# Tuning a minibinder against a helical face of a GatB/YqeY protein

Target, a bacterial GatB/YqeY domain-containing protein: MSLRETIANDFKAAFKERKLLEKGVLSLLQAEIKNREIEIGKREEGLNDEEVVLLVQRAIKQRKDSMQQYADAGRAELAEAEESEISVLDKYLPEQLSEEVIEKEVRKVIEKFGAGAGDFGKVMGAAMSALKGKTDGDTVRKIVQKLLA

Starting binder, 73 residues: RSREEIAAELLAQAEEALARTPAFQELFEEQKPGLRELGRRDPALFAHQIDRLFRAAGVPREEYRDALAELLQ

This is the structural model for those sequences.
Amino acid sequence: MSLRETIANDFKAAFKERKLLEKGVLSLLQAEIKNREIEIGKREEGLNDEEVVLLVQRAIKQRKDSMQQYADAGRAELAEAEESEISVLDKYLPEQLSEEVIEKEVRKVIEKFGAGAGDFGKVMGAAMSALKGKTDGDTVRKIVQKLLA
Amino acid sequence: RSREEIAAELLAQAEEALARTPAFQELFEEQKPGLRELGRRDPALFAHQIDRLFRAAGVPREEYRDALAELLQ
Repeated sequence: MSLRETIANDFKAAFKERKLLEKGVLSLLQAEIKNREIEIGKREEGLNDEEVVLLVQRAIKQRKDSMQQYADAGRAELAEAEESEISVLDKYLPEQLSEEVIEKEVRKVIEKFGAGAGDFGKVMGAAMSALKGKTDGDTVRKIVQKLLA
Repeated sequence: RSREEIAAELLAQAEEALARTPAFQELFEEQKPGLRELGRRDPALFAHQIDRLFRAAGVPREEYRDALAELLQ
């Protein structure tokens, strides 16, 4: 079952069960998916899982920015509301790998290419491709920097 | 202006901003009666909900920031 289909099913369940938090978050996410499909010409085939993950990450980032702004304004209750919405969205991200597992994958890439310090971009690109959607790029970058130092 | 009047204006602004985006317009029309009631009942929660719609649709925050701040006080 695709991530897009999982999101649609979860929305139907949230609507049926009157889970207002999930209903609100998922209805907006579905609109964002539809809008992206129109933008890139994929109305009929729909977005693949990687494309949906990017939208989920964007939606989380927008809410993190709002959460910080509400916290800075002394509106902790609104910051908590944003945090609750982020928790709903987190369910659609792949399980994030531990740094130990990421390090193992990066070491495999380095060994495969026989890479040294001058190969950062090459190793970074290959590692990100292998780990796409399973971790954030900043964590991968730090590990690549460490292992090629 | 009252908070109810500010909420009504933001709701009208959202309708205009989302008119060119069929996916968001459809969602907005479904949510509009509930948002109108929320603007009367709980302006701070309305501000939160409308901010989310504007941000998702790419409306520059400068266009509604002051109105939002008024509702959040």

The site was almost entirely helical. Binder helix 2 lay across target S27, L28, A31, E32, K34 and N35. Helix 3 touched L28 and E32 too, but also met a polar stretch comprising Q62, R63, D65, S66, E82 and E85. Helix 4 reached target Q69, Y70, L78 and the loop residue R75.

All structures and binding effects described here were computed, and none was measured. Each step mutated the current lead, the best design up to that point, and was compared with it.

## Step 1: R3A and A56L

R3A with A56L ranked worse than the starting design, which remained the lead. Binder R3, in helix 1, had no stable contact, whereas A56, in helix 3, sat against target L28 and E32. Leucine may have been too bulky there, but the variant could not be placed reliably on the target.

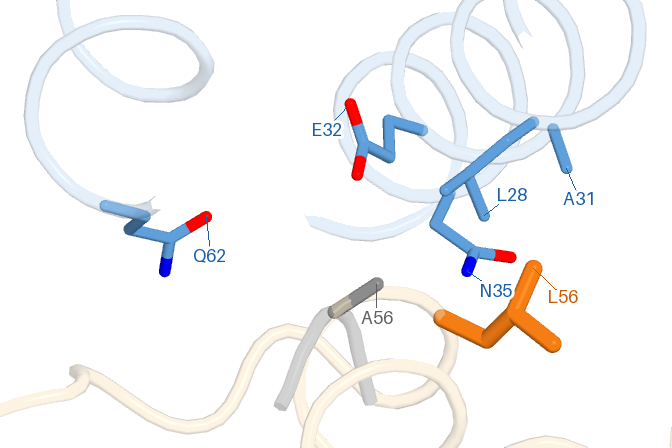
A56L near target L28, E32 and Q62, with the old side chain in gray, the new one in orange and target residues in blue. The close-ups each come from a single predicted structure, whose polar contacts are dashed; the discussion ignores those that don't recur across predictions.

## Step 2: R55T and R61H

With R55T and R61H, the modelled interface improved greatly, and this variant became the current lead. Binder R55 had formed a salt bridge with target D65 and hydrogen bonds to S66 and Q62 (a backbone bond); threonine kept only the packing against Q62. In helix 4, H61 gave up arginine's hydrogen bond to target Q69.

Elsewhere, binder H48 gained a hydrogen bond to target Y70, and binder R52 a salt bridge with E82. Better seating of helix 3 may have outweighed the losses, though neither mutation could be credited alone.

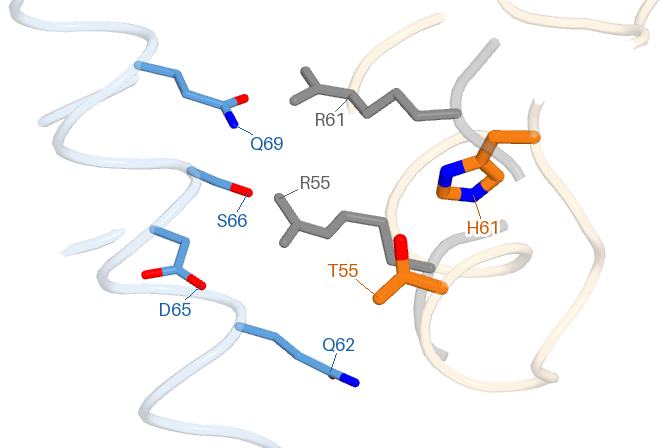
R55T and R61H beside target Q62, D65, S66 and Q69.

## Step 3: A23W, F24I and L72D

The combination of A23W, F24I and L72D ranked far worse, with no dependable binding mode. In the lead, binder A23 nestled against target A31, K34 and N35, and F24 covered L28, A31, E32 and N35. Binder L72 rested on target Y70 and made a backbone hydrogen bond to R75. Crowding by tryptophan or aspartate's poor fit to an aromatic surface could each have contributed.

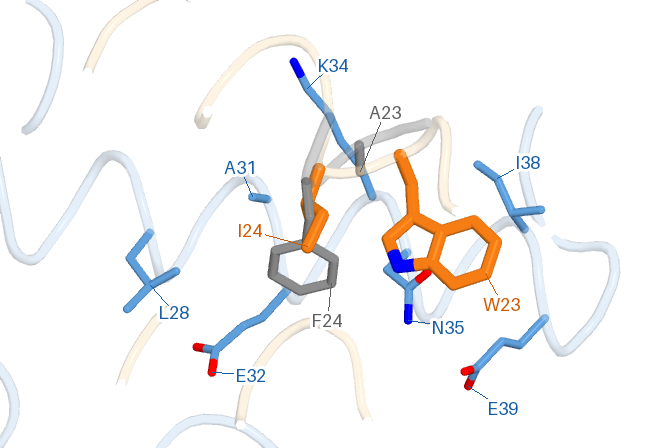
A23W and F24I laid onto the earlier pose, near target L28, A31, K34 and N35.

## Step 4: R52Y and A56K

R52Y and A56K were predicted to impair binding severely. Although close to the like charge of target R63, binder R52 had packed against it and L28 while bridging to E82 and E85. Tyrosine cannot form those salt bridges, and lysine needs much more room than A56. No reliable pose emerged to distinguish these explanations.

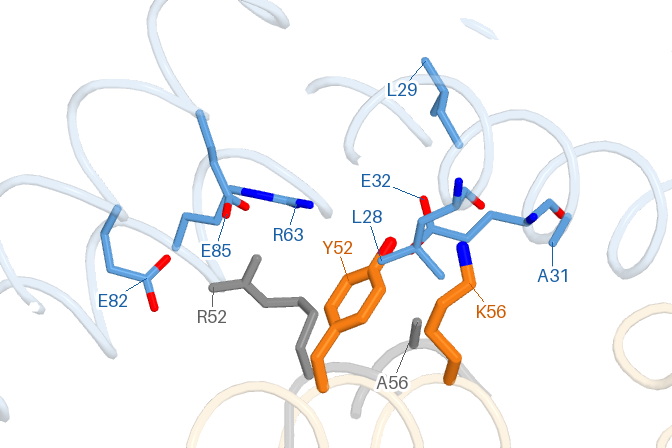
R52Y and A56K laid onto the earlier pose, among target L28, E32, R63, E82 and E85.

## Step 5: A23S and R52Y

Pairing A23S with R52Y also ranked far worse and left the binder's placement uncertain. Serine is nearly alanine's size, though more polar against target A31. Removing the positive charge facing target E82 and E85 seemed the likelier cause, since it was shared with step 4.

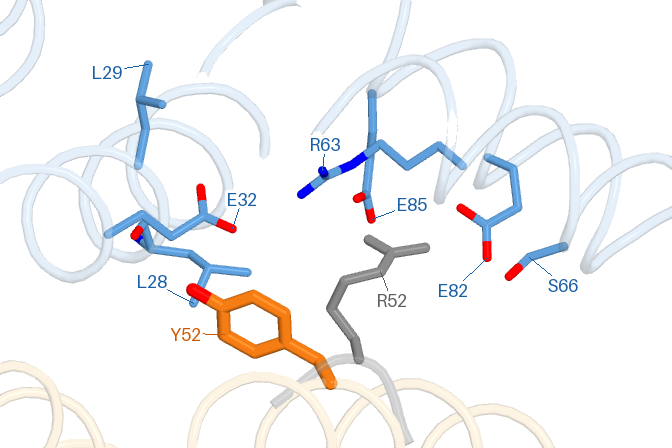
R52Y laid onto the earlier pose, near target R63, E82 and E85.

## Step 6: A23E and L53E

Under A23E and L53E, the modelled interface deteriorated sharply, leaving no trustworthy pose. Binder L53, in helix 3, had only grazed target L28. Both mutations put acids near nonpolar target side chains, A31 and L28, where shedding water would probably be costly. Nearby target K34 evidently did not offer enough compensation.

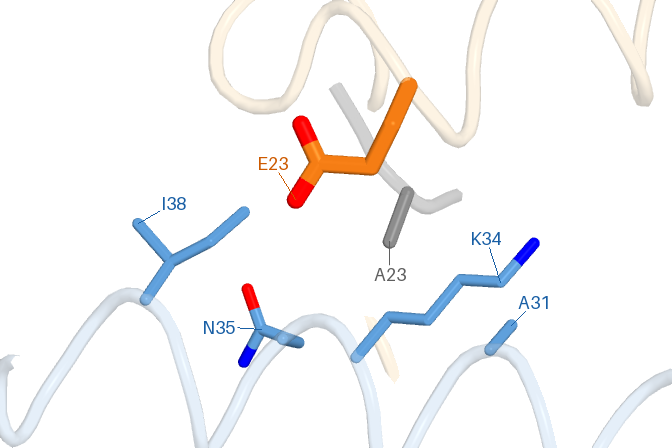
A23E laid onto the earlier pose, beside target A31, K34 and N35.

## Step 7: A56D, L72E and Q73E

A56D, L72E and Q73E together ranked far worse, and the complex could not be modelled with confidence. Aspartate at binder position 56 would face target L28 and the like-charged E32, while glutamate replaced the leucine resting on target Y70. Binder Q73, at the chain's end, had only brushed target R75, so an acid there probably had little to gain.

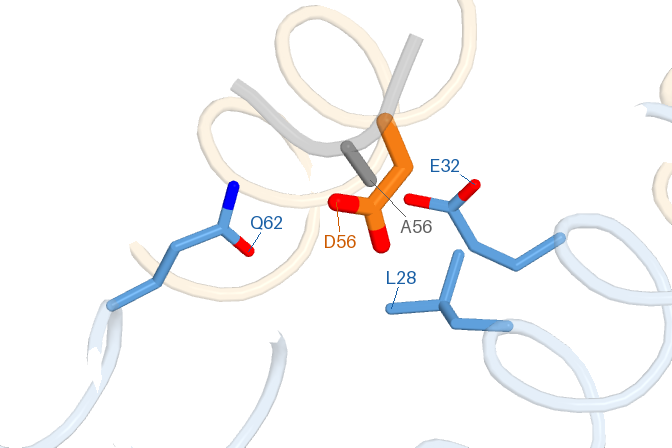
A56D near target L28, E32 and Q62.

## Step 8: F24L, A56L and L72V

F24L, A56L and L72V were predicted to weaken binding greatly, again without a credible pose. All three positions stayed hydrophobic, suggesting that shape mattered too. The binder lost bulk over target L28, A31 and Y70, and gained it at position 56, as in step 1.

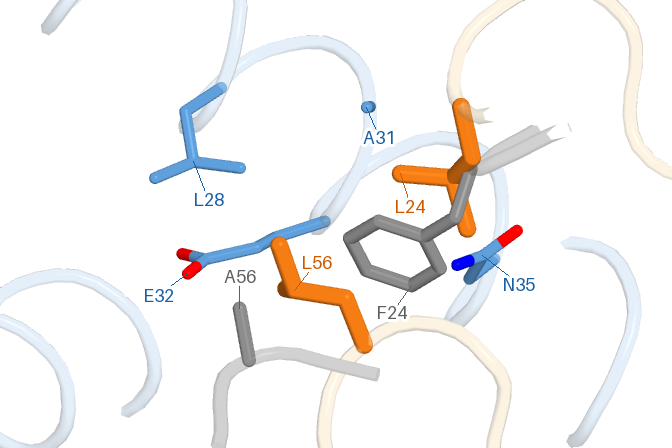
F24L and A56L beside target L28, A31, E32 and N35.

## Step 9: F24L, Q25R and H48R

The variant carrying F24L, Q25R and H48R ranked worse. Binder L24 reached only target A31, and position 25 made no lasting contact before or after. In helix 3, R48 exchanged histidine's hydrogen bonds to target Y70 and E82 for salt bridges with E82 and E85, and packed against Y70, L78 and A81.

That looked chemically favorable, and binder A23 added a backbone hydrogen bond to target N35. However, binder A56 left target L28 and binder L72 lost its backbone bond to R75, which may have cost more.

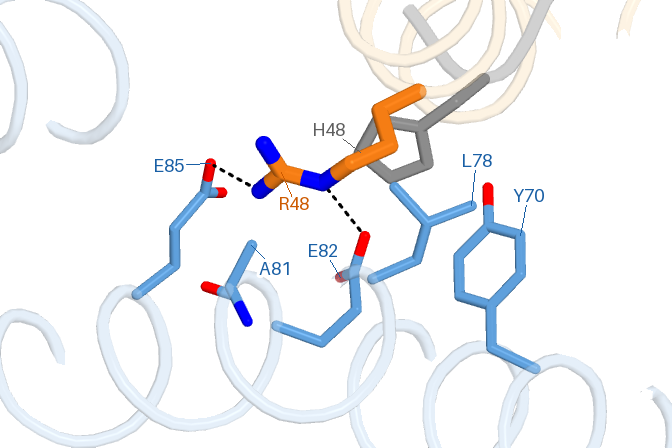
H48R among target Y70, L78, A81, E82 and E85.

## Step 10: R52A and T55R

R52A with T55R ranked far worse. Binder A52 only skimmed target L28, and both salt bridges were gone. The restored R55 hydrogen-bonded to target S66 and Q69, and binder Q31 to target S27. Binder H48 lost its bond to target Y70 but picked up A81 and E85. These new contacts apparently could not replace an arginine at position 52.

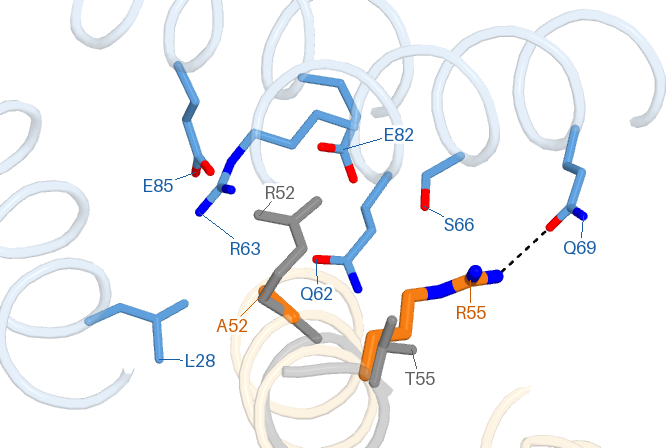
R52A and T55R near target S66, Q69, E82 and E85.

## Step 11: A23R and A56P

Introducing A23R and A56P was predicted to impair binding heavily, and no convincing pose remained. Arginine would bring bulk and positive charge beside target K34. Proline, lacking a backbone NH, could distort binder helix 3 where it met target L28 and E32.

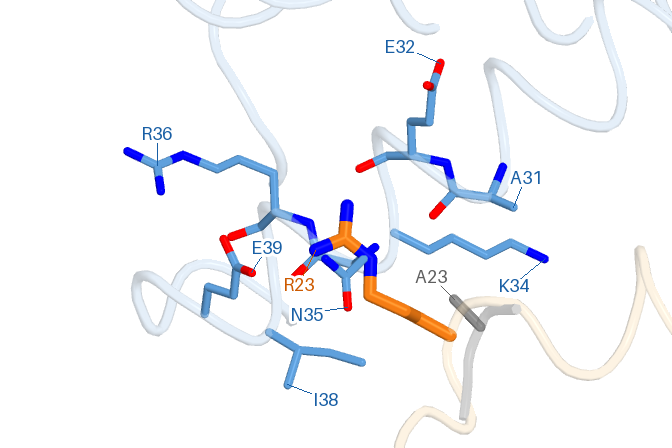
A23R laid onto the earlier pose, near target A31, K34, N35 and I38.

## Step 12: F24L and Q73E

With F24L and Q73E, the modelled interface deteriorated greatly. Binder L24 again touched only target A31, and E73 formed no salt bridge with target R75. Binder R52 and A56 both came off target L28, and H48 lost its bond to Y70. Binder D51 gained hydrogen bonds to target S66 and Y70 but approached the like-charged E82. Uncovering L28 may have contributed to the decline.

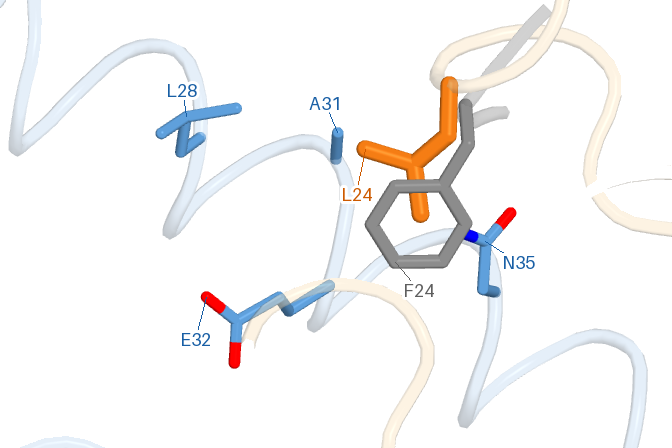
F24L beside target L28, A31, E32 and N35.

## Step 13: A23F, L27E and L53Q

A23F, L27E and L53Q ranked far worse. The pose shifted, and binder F23 touched only target K34. Binder L27, in helix 2, had covered target S27, L28 and A31; neither E27 nor Q53 held any contact. Binder F24 also left target E32 and N35. Scattered new contacts apparently did not make up for the lost hydrophobic packing.

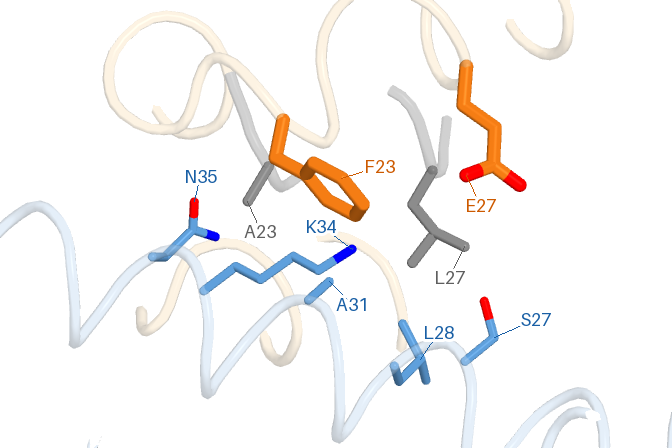
A23F and L27E near target S27, L28, A31 and K34.

## Step 14: A23D and Q73W

For A23D with Q73W, predicted binding was much poorer and the pose unresolved. Aspartate is a weak helix former and would put charge against target A31. That seemed a likelier cause than tryptophan at the binder's lightly engaged terminus, though neither was tested alone.

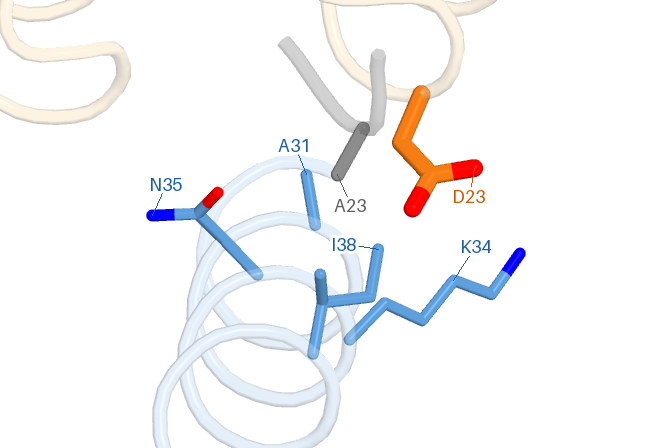
A23D beside target A31, K34, N35 and I38.

## Step 15: A44P and H48S

A44P together with H48S ranked far worse. Binder residue 44, in helix 3, traded a glancing contact with target R75 for packing against E77. S48 hydrogen-bonded to target E82 and E85 but lacked histidine's hold on Y70. The binder shifted toward target L20, and its A23 lost A31, K34 and N35. Either the proline or the missing ring could have unseated it.

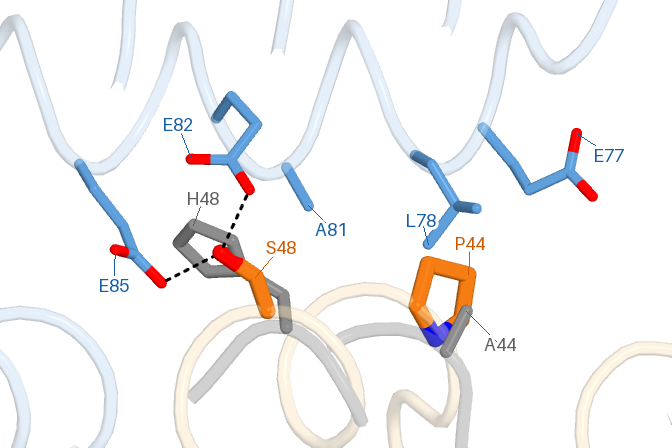
H48S and A44P near target E77, E82 and E85, with the old binder laid onto the new pose.

## Step 16: F24W and A44R

F24W and A44R were predicted to impair binding markedly, and yielded no reliable complex. Tryptophan may have been too large for the space between target L28 and N35, while arginine at binder position 44 could have been repelled by target R75.

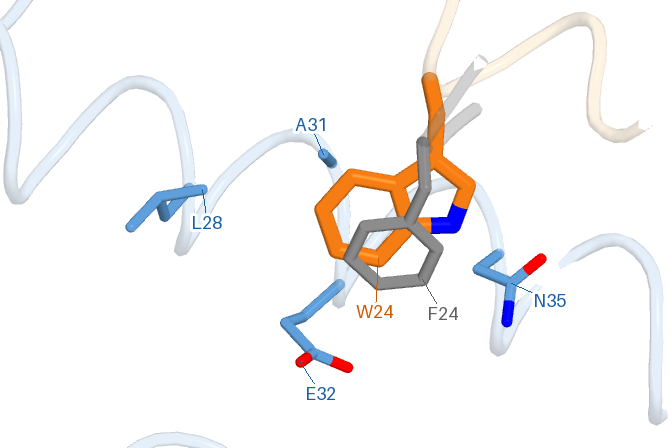
F24W near target L28, A31, E32 and N35.

## Step 17: F24I and T55R

F24I with T55R ranked better and became the current lead. Where threonine had merely packed against target Q62, binder R55 added backbone hydrogen bonds to R58 and Q62, and further bonds to S66 and Q69. Binder A23, H48 and D51 gained hydrogen bonds to target N35, E85 and S66, respectively, although H48 lost its bond to Y70 and helix 2 shed some packing.

Binder I24 touched only target A31, just as leucine had, so its contacts did not explain the gain. Arginine's reach plausibly helped, now with R52 intact, unlike in step 10. The result also suggested that the other mutations had been the trouble in step 3.

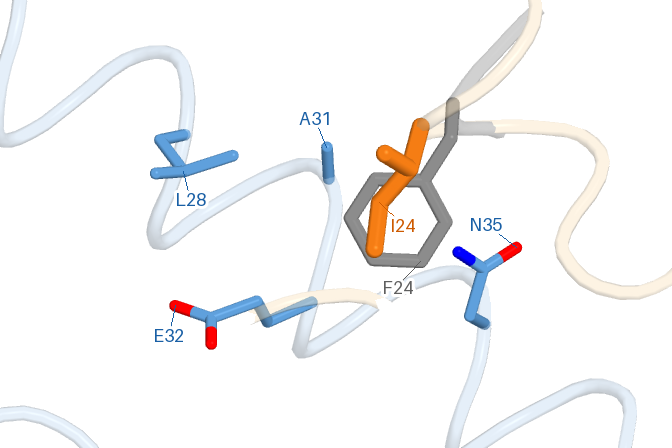
F24I beside target L28, A31, E32 and N35.

## Step 18: Q31N, Q49K and H61R

Q31N, Q49K and H61R were predicted to improve binding, and all three were kept. Binder positions 31 and 49 had no persistent target contact before or after. H61 had acquired a hydrogen bond to target Q69 in the preceding lead, and arginine retained it. Binder T21 gained packing on target N35, and H48 on L78, while the H48 bond to target E85 and the D51 bond to S66 disappeared. These exchanges did not clearly account for the improvement.

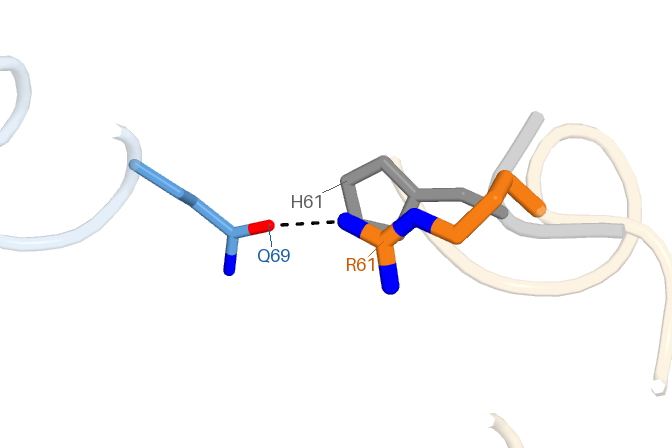
H61R beside target Q69.

## The final design

The design from step 18 was the best overall, ranking far better than the start, with a confidently modelled interface. Both mutations from step 2 had been reversed, leaving F24I, Q31N and Q49K as the net changes.

Final binder: RSREEIAAELLAQAEEALARTPAIQELFEENKPGLRELGRRDPALFAHKIDRLFRAAGVPREEYRDALAELLQ

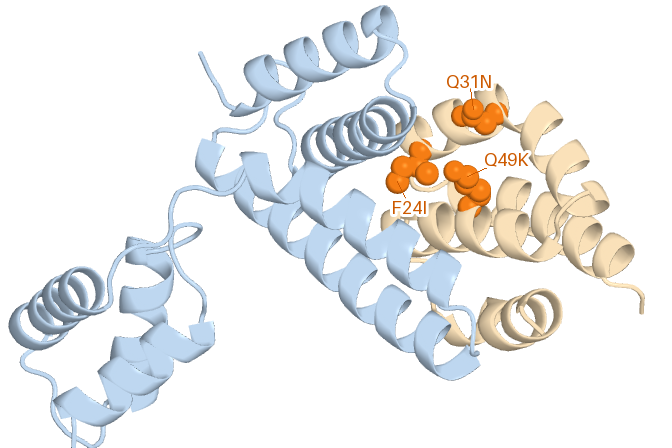
The final complex, with the target in pale blue, the binder in pale orange and side chains differing from the start as orange spheres.

## What this target wants

Because mutations always came in groups, these preferences were inferences. The predictions favored alanine at binder positions 23 and 56, close against target A31 and L28; every variant replacing either ranked worse. Around them, they favored hydrophobic side chains: leucine at 27 over target S27 and L28, and leucine at 72 on Y70. At 24, isoleucine or phenylalanine featured in the leads, whereas variants with leucine or tryptophan fell behind.

On the polar side, the predictions favored arginine at binder position 52, bridging target E82 and E85, and histidine at 48, against Y70, L78 and E82. Arginines at 55 and 61 served the final design by bonding to target S66 and Q69, but depended on context, since threonine and histidine had also ranked well.

The changes to avoid, by these predictions, were bulk or charge at the two alanines, acids on the hydrophobic contacts, proline in helix 3 and loss of R52. New polar contacts did not rescue variants that had lost their packing around target L28 and A31 or the salt bridges from R52.